Client: The target is a MarR family DNA-binding transcriptional regulator from Actinomycetes.

Target sequence: MTRWLDPDEQQVWRSFLAATQRVQEELDRQLQRDSGIPHAYYVVLAMLSEADGRTLRMSDLASKVNSSQSRLSHACARLEERGWVRRTPCSTDKRGSLATLTNEGFAVLEAAAPGHVEAVRRALFDPLTPEQIRRLGEICLAVRDS

Starting minibinder sequence: SSERERLARRAAFLGRMVRRFLRRAARGEATEGQTRFAVNLFVLYMKARGYSEEAIERFKRASPEERIRVMREALR

Predicted starting complex, target first:
Amino acid sequence: MTRWLDPDEQQVWRSFLAATQRVQEELDRQLQRDSGIPHAYYVVLAMLSEADGRTLRMSDLASKVNSSQSRLSHACARLEERGWVRRTPCSTDKRGSLATLTNEGFAVLEAAAPGHVEAVRRALFDPLTPEQIRRLGEICLAVRDS
Amino acid sequence: SSERERLARRAAFLGRMVRRFLRRAARGEATEGQTRFAVNLFVLYMKARGYSEEAIERFKRASPEERIRVMREALR
């Protein structure tokens, strides 16, 4: 038996998809326009910067950026060409690799981050009241942790 | 030393990125966001080159036109 969405649930679902897509597109446009950095690359640099030794296993990085390992590998290849990421064999997993943020990659992230943070504020937080922000956080955690 | 070589490579990298911006600015094609990114890159360049904190702060407080002039002069 299909548990169809009722009309109110359908509207919420469509609004969620439209809102998240609009935010993602705006952040992509901002990074590309201002720094020439695709959002997918920015997220990789940011996640690596937060890790110990600026290094993560490719499998862990893929999880953190919500990407397949294949898509992540393609992005890392481009980041390696730019000198922003370096990949090395994982000593504890012969089939795995480690990705490390280089000093050059960290510098690019540092330079791009202030403008990107302002873009996040404009796209997501500025339209919302403090109460809406709090409720959004609760909603996102409930869905993420399900 | 190895540290000096590392800082020199970092400065060269940052300088190349800022030069790309300066070429766009010379054509009147630089946007505000591109300028902010380039200014941030140049601050990191100044740190890698060993500029004093006072010189860096003076650059940050300078007018947009003066900042471009300083970047152009440094990377000439």
């Amino acid at each position: 038996m299909t548990r169809w969405l009722d009309p109110d649930e359908q509207q919420v679902w469509r609004s969620f998809l439209a809102a998240t897509q609009r935010v993602q597109e705006e952040l992509d446009r901002q990074l590309q326009r201002d720094s020439g950095i695709p959002h997918a690359y920015y997220v990789v640099l940011a996640m690596l910067s937060e890790a110990d030794g600026r290094t993560l296993r490719m499998s862990d990085l893929a999880s953190k950026v919500n990407s397949s390992q294949s898509r992540l590998s393609h992005a890392c290849a481009r980041l390696e060409e730019r000198g922003w990421v370096r990949r090395t064999p994982c000593s504890t997993d012969k089939r795995g690799s480690l990705a490390t943020l280089t000093n050059e990659g960290f510098a690019v992230l540092e330079a791009a981050a202030p403008g990107h943070v302002e873009a996040v504020r404009r796209a997501l937080f500025d339209p919302l009241t403090p109460e809406q922000i709090r409720r959004l956080g609760e909603i996102c955690l409930a869905v993420r942790d399900s | 030393s190895s540290e000096r070589e590392r800082l020199a490579r970092r400065a060269a990298f940052l300088g190349r990125m800022v030069r790309r911006f300066l070429r766009r600015a010379a054509r009147g094609e630089a946007t505000e966001g591109q300028t902010r990114f380039a200014v941030n890159l140049f601050v990191l360049y100044m740190k890698a080159r060993g500029y004093s904190e006072e010189a860096i702060e003076r650059f940050k407080r300078a007018s947009p036109e003066e900042r471009i002039r300083v970047m152009r002069e440094a990377l000439r």

Consultant: All structures and outcomes here are computed predictions, not experimental measurements.

Client: What does the first trial, Q34→N in the binder's second helix, do?

Consultant: Predicted affinity increases, and N34 enters the working design. Glutamine lies against target D34 and hydrogen bonds to the backbone of target R33. Asparagine keeps only the D34 contact. The shorter amide may fit this spot more comfortably, though the contacts alone don't explain the gain.

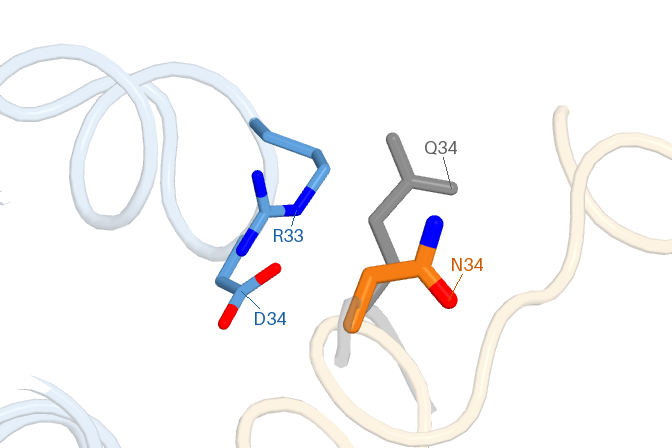
Binder edit Q34→N, with the old side chain in gray, the new one in orange, and target R33 and D34 in blue. Dashes in these pictures mark polar contacts in a single prediction; some don't hold up in repeat predictions, and the text doesn't count them.

Client: What about F13→Y, in the binder's first helix?

Consultant: This edit is expected to reduce affinity. Phenylalanine rests against target E104 and V108. Tyrosine keeps E104 and adds a hydrogen bond to target W84, but loses V108. The polar bond apparently doesn't repay the lost hydrophobic contact, so F13 stays.

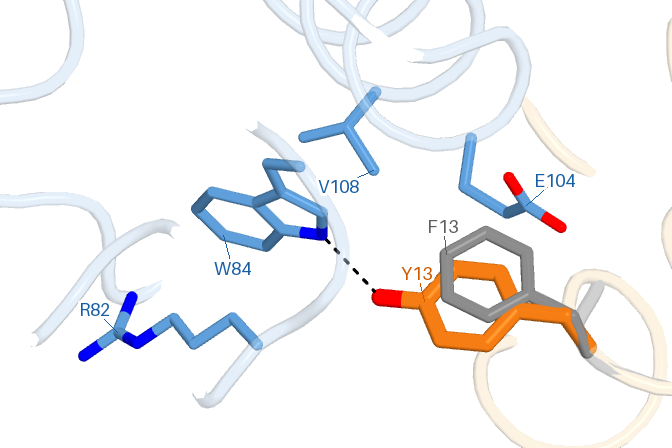
F13→Y beside target R82, W84, E104 and V108.

Client: And F13→L at the same position?

Consultant: Predicted affinity decreases. Leucine still meets target E104 but not V108, and binder R10 loses its hydrogen bond to the backbone of target N103. Being hydrophobic seems insufficient here without the reach and flat shape of the phenyl ring.

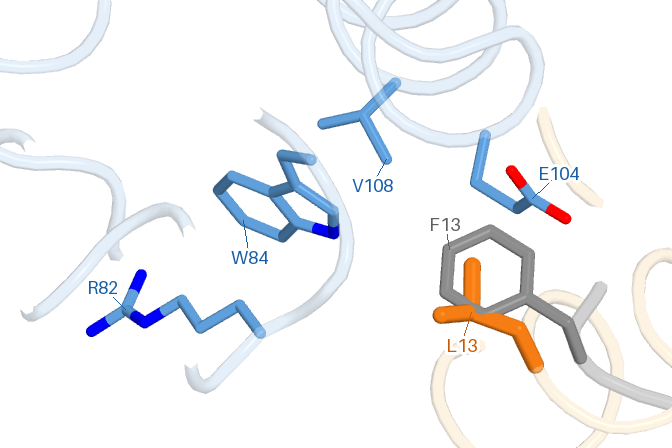
F13→L beside target R82, W84, E104 and V108.

Client: How does N40→R fare in the binder's second helix?

Consultant: It is expected to reduce affinity. Asparagine sits against target A111 and hydrogen bonds to its backbone. Arginine does both and also reaches target P114, so no lost contact accounts for the result. Holding a long, flexible, charged side chain in place may cost more than it returns.

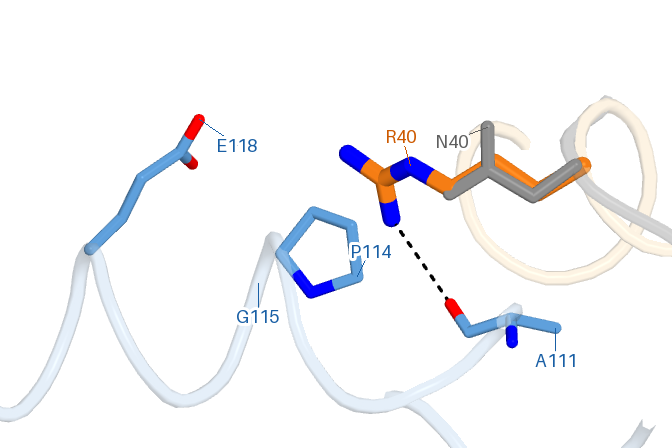
N40→R with target A111, P114, G115 and E118.

Client: What if the edit is N40→I?

Consultant: Again predicted affinity decreases, and N40 remains. Isoleucine touches target A111 and P114, but its hydrocarbon side chain cannot make the hydrogen bond to the A111 backbone. That bond is probably worth more than the added nonpolar contact.

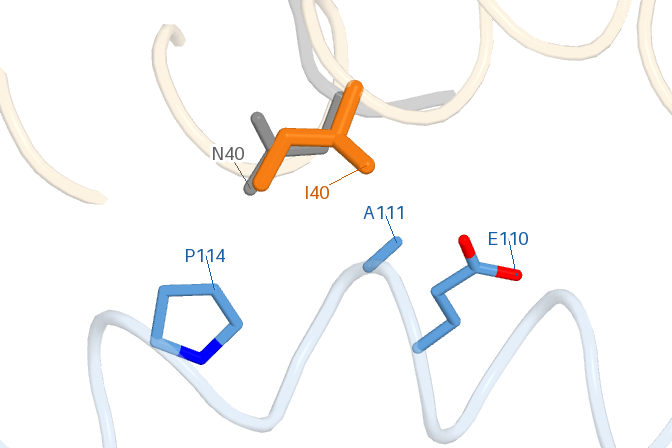
N40→I with target E110, A111 and P114.

Client: What happens next door in the binder, with V39→A?

Consultant: This edit is expected to enhance affinity, and the working design now carries A39 with N34. Neither valine nor alanine has a lasting contact with the target, so the effect looks indirect. Alanine favors helices more than beta-branched valine does, and may steady the second helix.

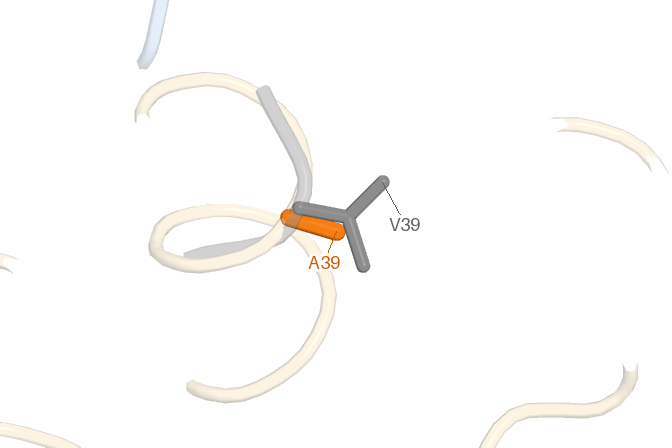
V39→A, with no target residue close enough to be drawn.

Client: And R24→K in the binder's first helix?

Consultant: Predicted affinity is essentially unchanged, so the working design keeps R24. Both side chains are positively charged, and neither engages the target consistently, which fits a neutral result.

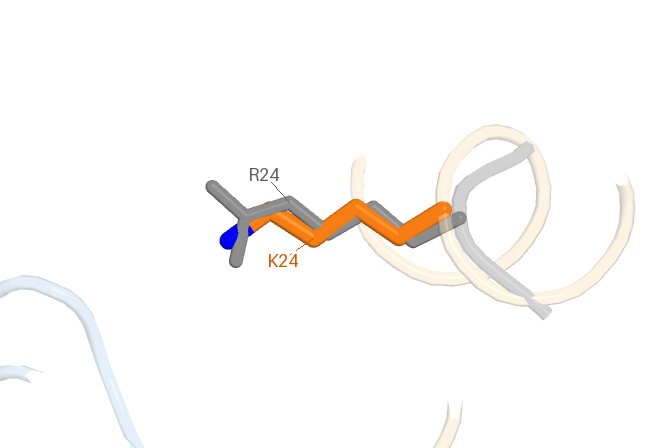
R24→K, with no target residue near enough to show.

Client: Returning to binder position 34, what does N34→R do?

Consultant: Predicted affinity decreases. Arginine keeps the contact with target D34 and restores the hydrogen bond to the target R33 backbone, but a salt bridge that the working design has between binder R36 and target E118 disappears. Both glutamine and arginine make that backbone bond and both trail asparagine, suggesting that reaching for it brings no net benefit.

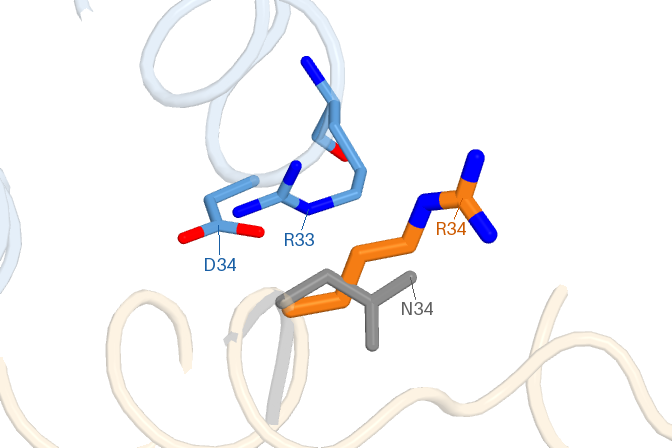
N34→R next to target R33 and D34.

Client: What comes of G33→S, also in the binder's second helix?

Consultant: It is expected to reduce affinity sharply. Glycine only grazes target D34, whereas serine presses against it and forms a hydrogen bond. That sounds favorable, but the helix may need to approach so closely here that even a small side chain disturbs its seating.

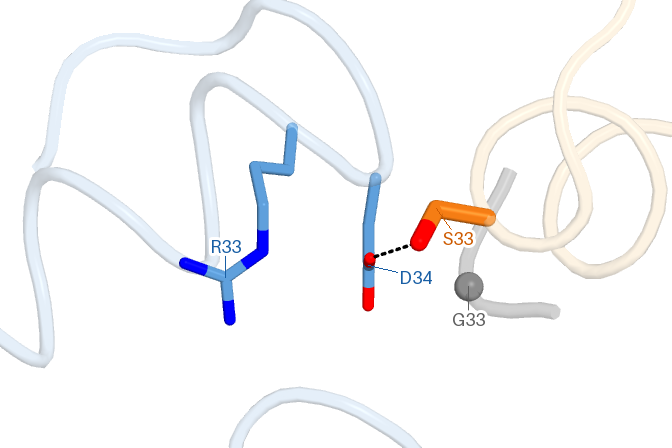
G33→S next to target R33 and D34.

Client: How about R36→P, a turn further along that helix?

Consultant: Predicted affinity decreases. The salt bridge to target E118 goes, and proline leans on target D34 instead. Binder T35 also settles against D34, hydrogen bonding to its side chain and backbone, while binder N34 loses target D34 and binder M17 loses target V108. Proline lacks a backbone amide hydrogen and may distort the helix, which would explain such scattered changes.

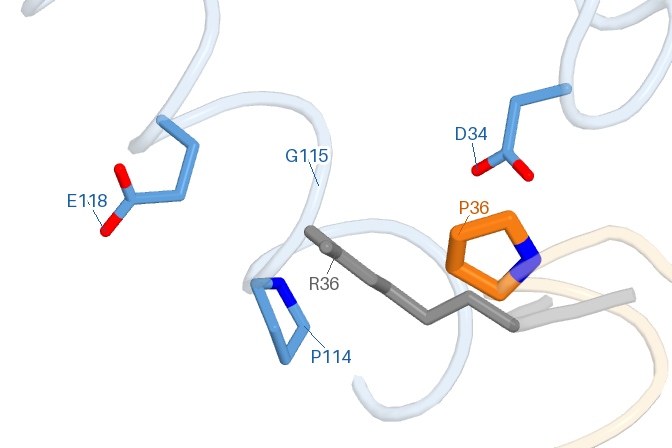
R36→P with target D34, P114, G115 and E118.

Client: And the trial with R36→I?

Consultant: That too is expected to reduce affinity, so R36 stays. Isoleucine gives up the salt bridge to target E118 and finds no stable contact in exchange. Both replacements remove the positive charge, which suggests that the pairing with E118 is useful.

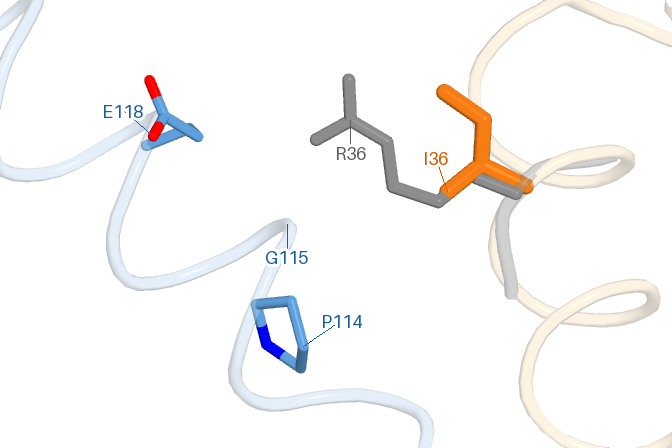
R36→I with target P114, G115 and E118.

Client: What does F37→W do in the binder's second helix?

Consultant: Predicted affinity decreases steeply. Phenylalanine nestles against target S35, A111 and A112. Tryptophan touches the same residues, but binder M17 loses target V108. These small target side chains seem to leave room for a phenyl ring, while the larger indole may push neighboring parts of the interface apart.

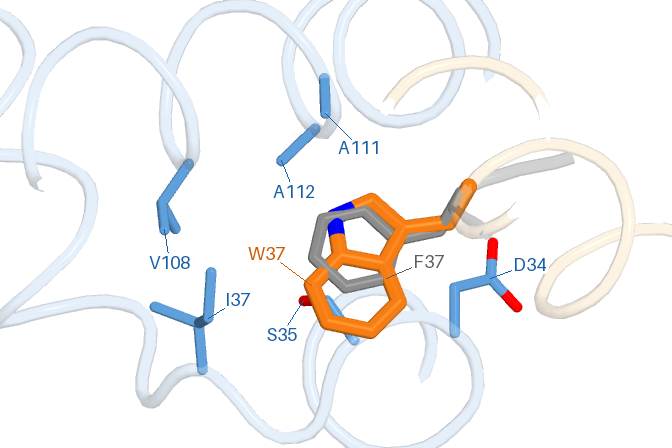
F37→W among target D34, S35, I37, V108, A111 and A112.

Client: What about A39→F in the binder?

Consultant: The edit is expected to reduce affinity, and A39 is retained. Phenylalanine, like alanine, makes no persistent target contact, so the interface offers no direct explanation. With valine also behind alanine, a small, helix-favoring residue may best suit the binder's own fold.

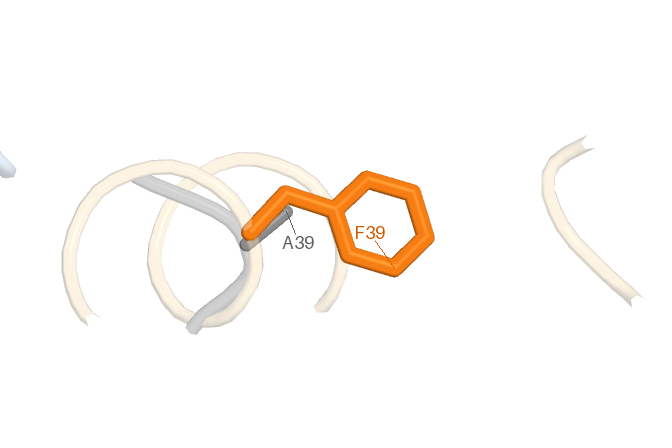
A39→F, with no target residue within drawing range.

Client: Back in the binder's first helix, how does R10→L turn out?

Consultant: Predicted affinity increases, and L10 joins N34 and A39 in the working design. In the starting design, arginine has a salt bridge to target E110 and a hydrogen bond to the target N103 backbone, but by this trial it merely brushes target N103 and A107. Leucine lies against target E104, plausibly along the nonpolar part of its side chain, replacing a loose contact with a firmer one.

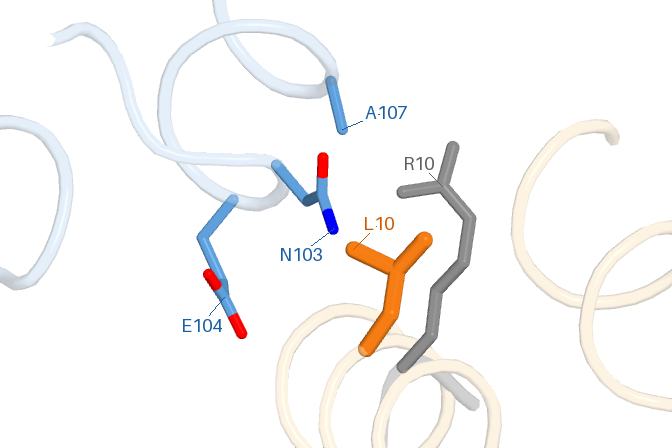
R10→L near target N103, E104 and A107.

Client: What is the effect of F37→V in the binder?

Consultant: It is expected to reduce affinity greatly. Valine keeps target S35 and picks up target D34, but no longer reaches A111 or A112 on the target. With large losses for both a bigger and a smaller residue, this position appears to demand a close match in size.

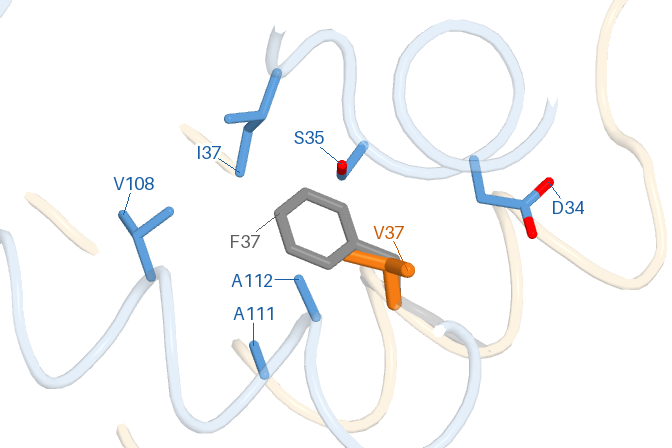
F37→V among target D34, S35, I37, V108, A111 and A112.

Client: And the binder edit L10→K?

Consultant: Predicted affinity decreases, so L10 stays. Lysine gives up leucine's contact with target E104 and only skims target A107. A positive charge might seem attractive near a glutamate, but both lysine and arginine trail leucine, so nonpolar fit seems to matter more here.

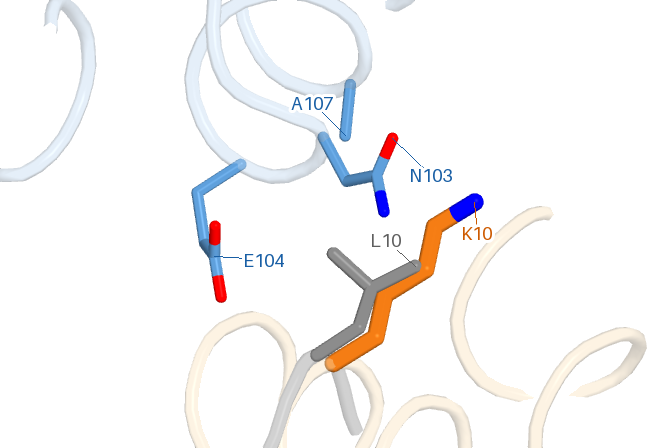
L10→K near target N103, E104 and A107.

Client: How does the binder respond to N40→S?

Consultant: There is a large decrease in predicted affinity. Serine still touches target A111 but loses the hydrogen bond to its backbone, probably because it is too short. Isoleucine also lacks that bond yet suffers less, perhaps because its contact with target P114 partly compensates.

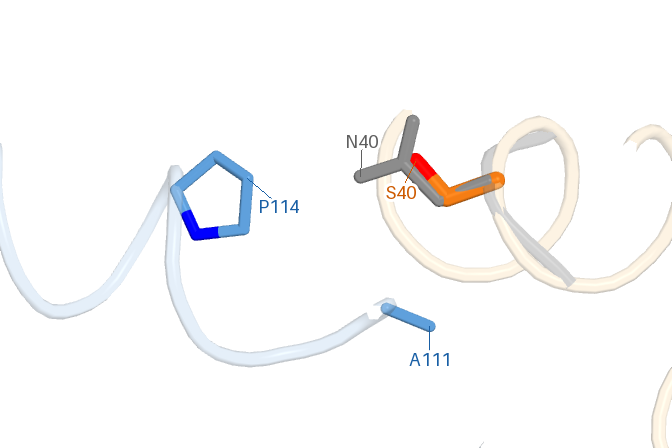
N40→S with target A111 and P114.

Client: What about M17→L in the binder's first helix?

Consultant: This edit is expected to reduce affinity. Methionine rests against target V108, which leucine scarcely reaches. Both are hydrophobic, but methionine's longer, unbranched chain seems better able to span the gap.

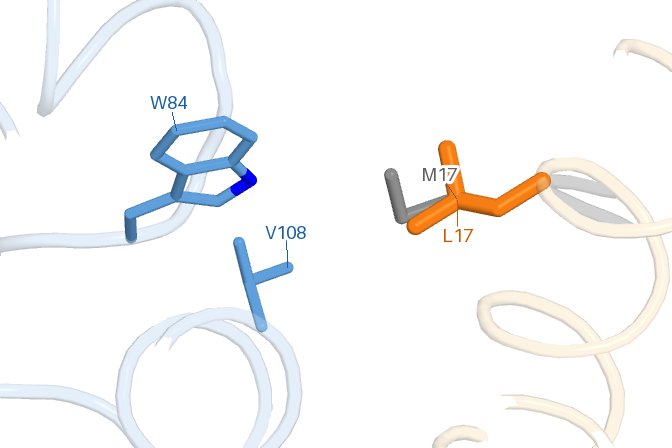
M17→L beside target W84 and V108.

Client: And F13→W in the same helix?

Consultant: Predicted affinity decreases, and F13 is kept. In the current working design, phenylalanine contacts target W84, E104 and V108. Tryptophan holds E104 and V108 but loses W84. Binder L10 gains a contact with target N103, while binder M17 loses V108. The bulkier ring may shift the first helix at its neighbor's expense.

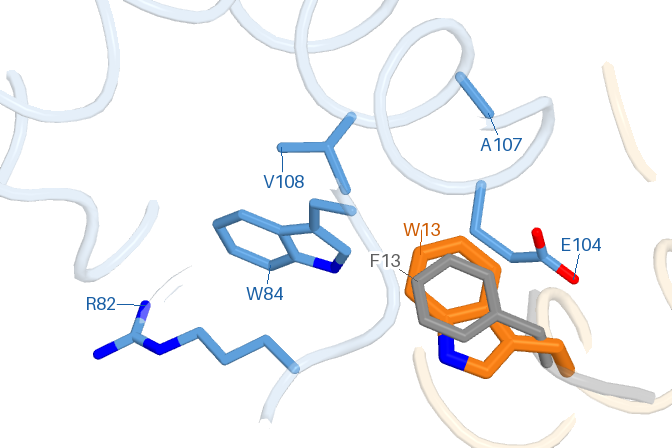
F13→W beside target R82, W84, E104, A107 and V108.

Client: Which design is best overall?

Consultant: The working design carrying R10→L, Q34→N and V39→A. Its predicted affinity is far higher than the starting design's, and its interface is modelled with confidence.

Final sequence: SSERERLARLAAFLGRMVRRFLRRAARGEATEGNTRFAANLFVLYMKARGYSEEAIERFKRASPEERIRVMREALR

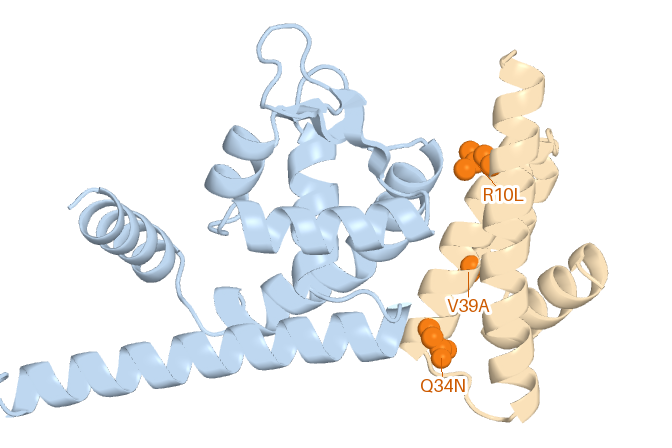
The whole final complex, with the target in pale blue, the binder in pale orange, and side chains that differ from the start as orange spheres.

Client: What does this target want from a binder?

Consultant: The predictions favor closely fitted hydrophobic side chains along the target helix from E104 to A112. On the binder's first helix, that means L10 against target E104, F13 against target W84, E104 and V108, and M17 reaching target V108. On the second, F37 fits against target S35, A111 and A112. Binder L41 meets target A111 and binder L44 meets target A107 and E110, though no trial tests either.

Around this core, the favored polar residues are binder N40, hydrogen bonding to the target A111 backbone, binder R36, pairing with target E118, and a short amide at binder 34 beside target D34. Glycine is preferred at binder 33, and alanine at 39, away from direct contact.

The predictions argue most strongly against resizing binder F37, putting serine in place of G33, or shortening N40 to serine. They also disfavor replacing F13, M17 or R36, and placing long, positive side chains at binder 10, 34 or 40. An added hydrogen bond is no assurance of higher predicted affinity, and preserving the hydrophobic fit appears to matter more.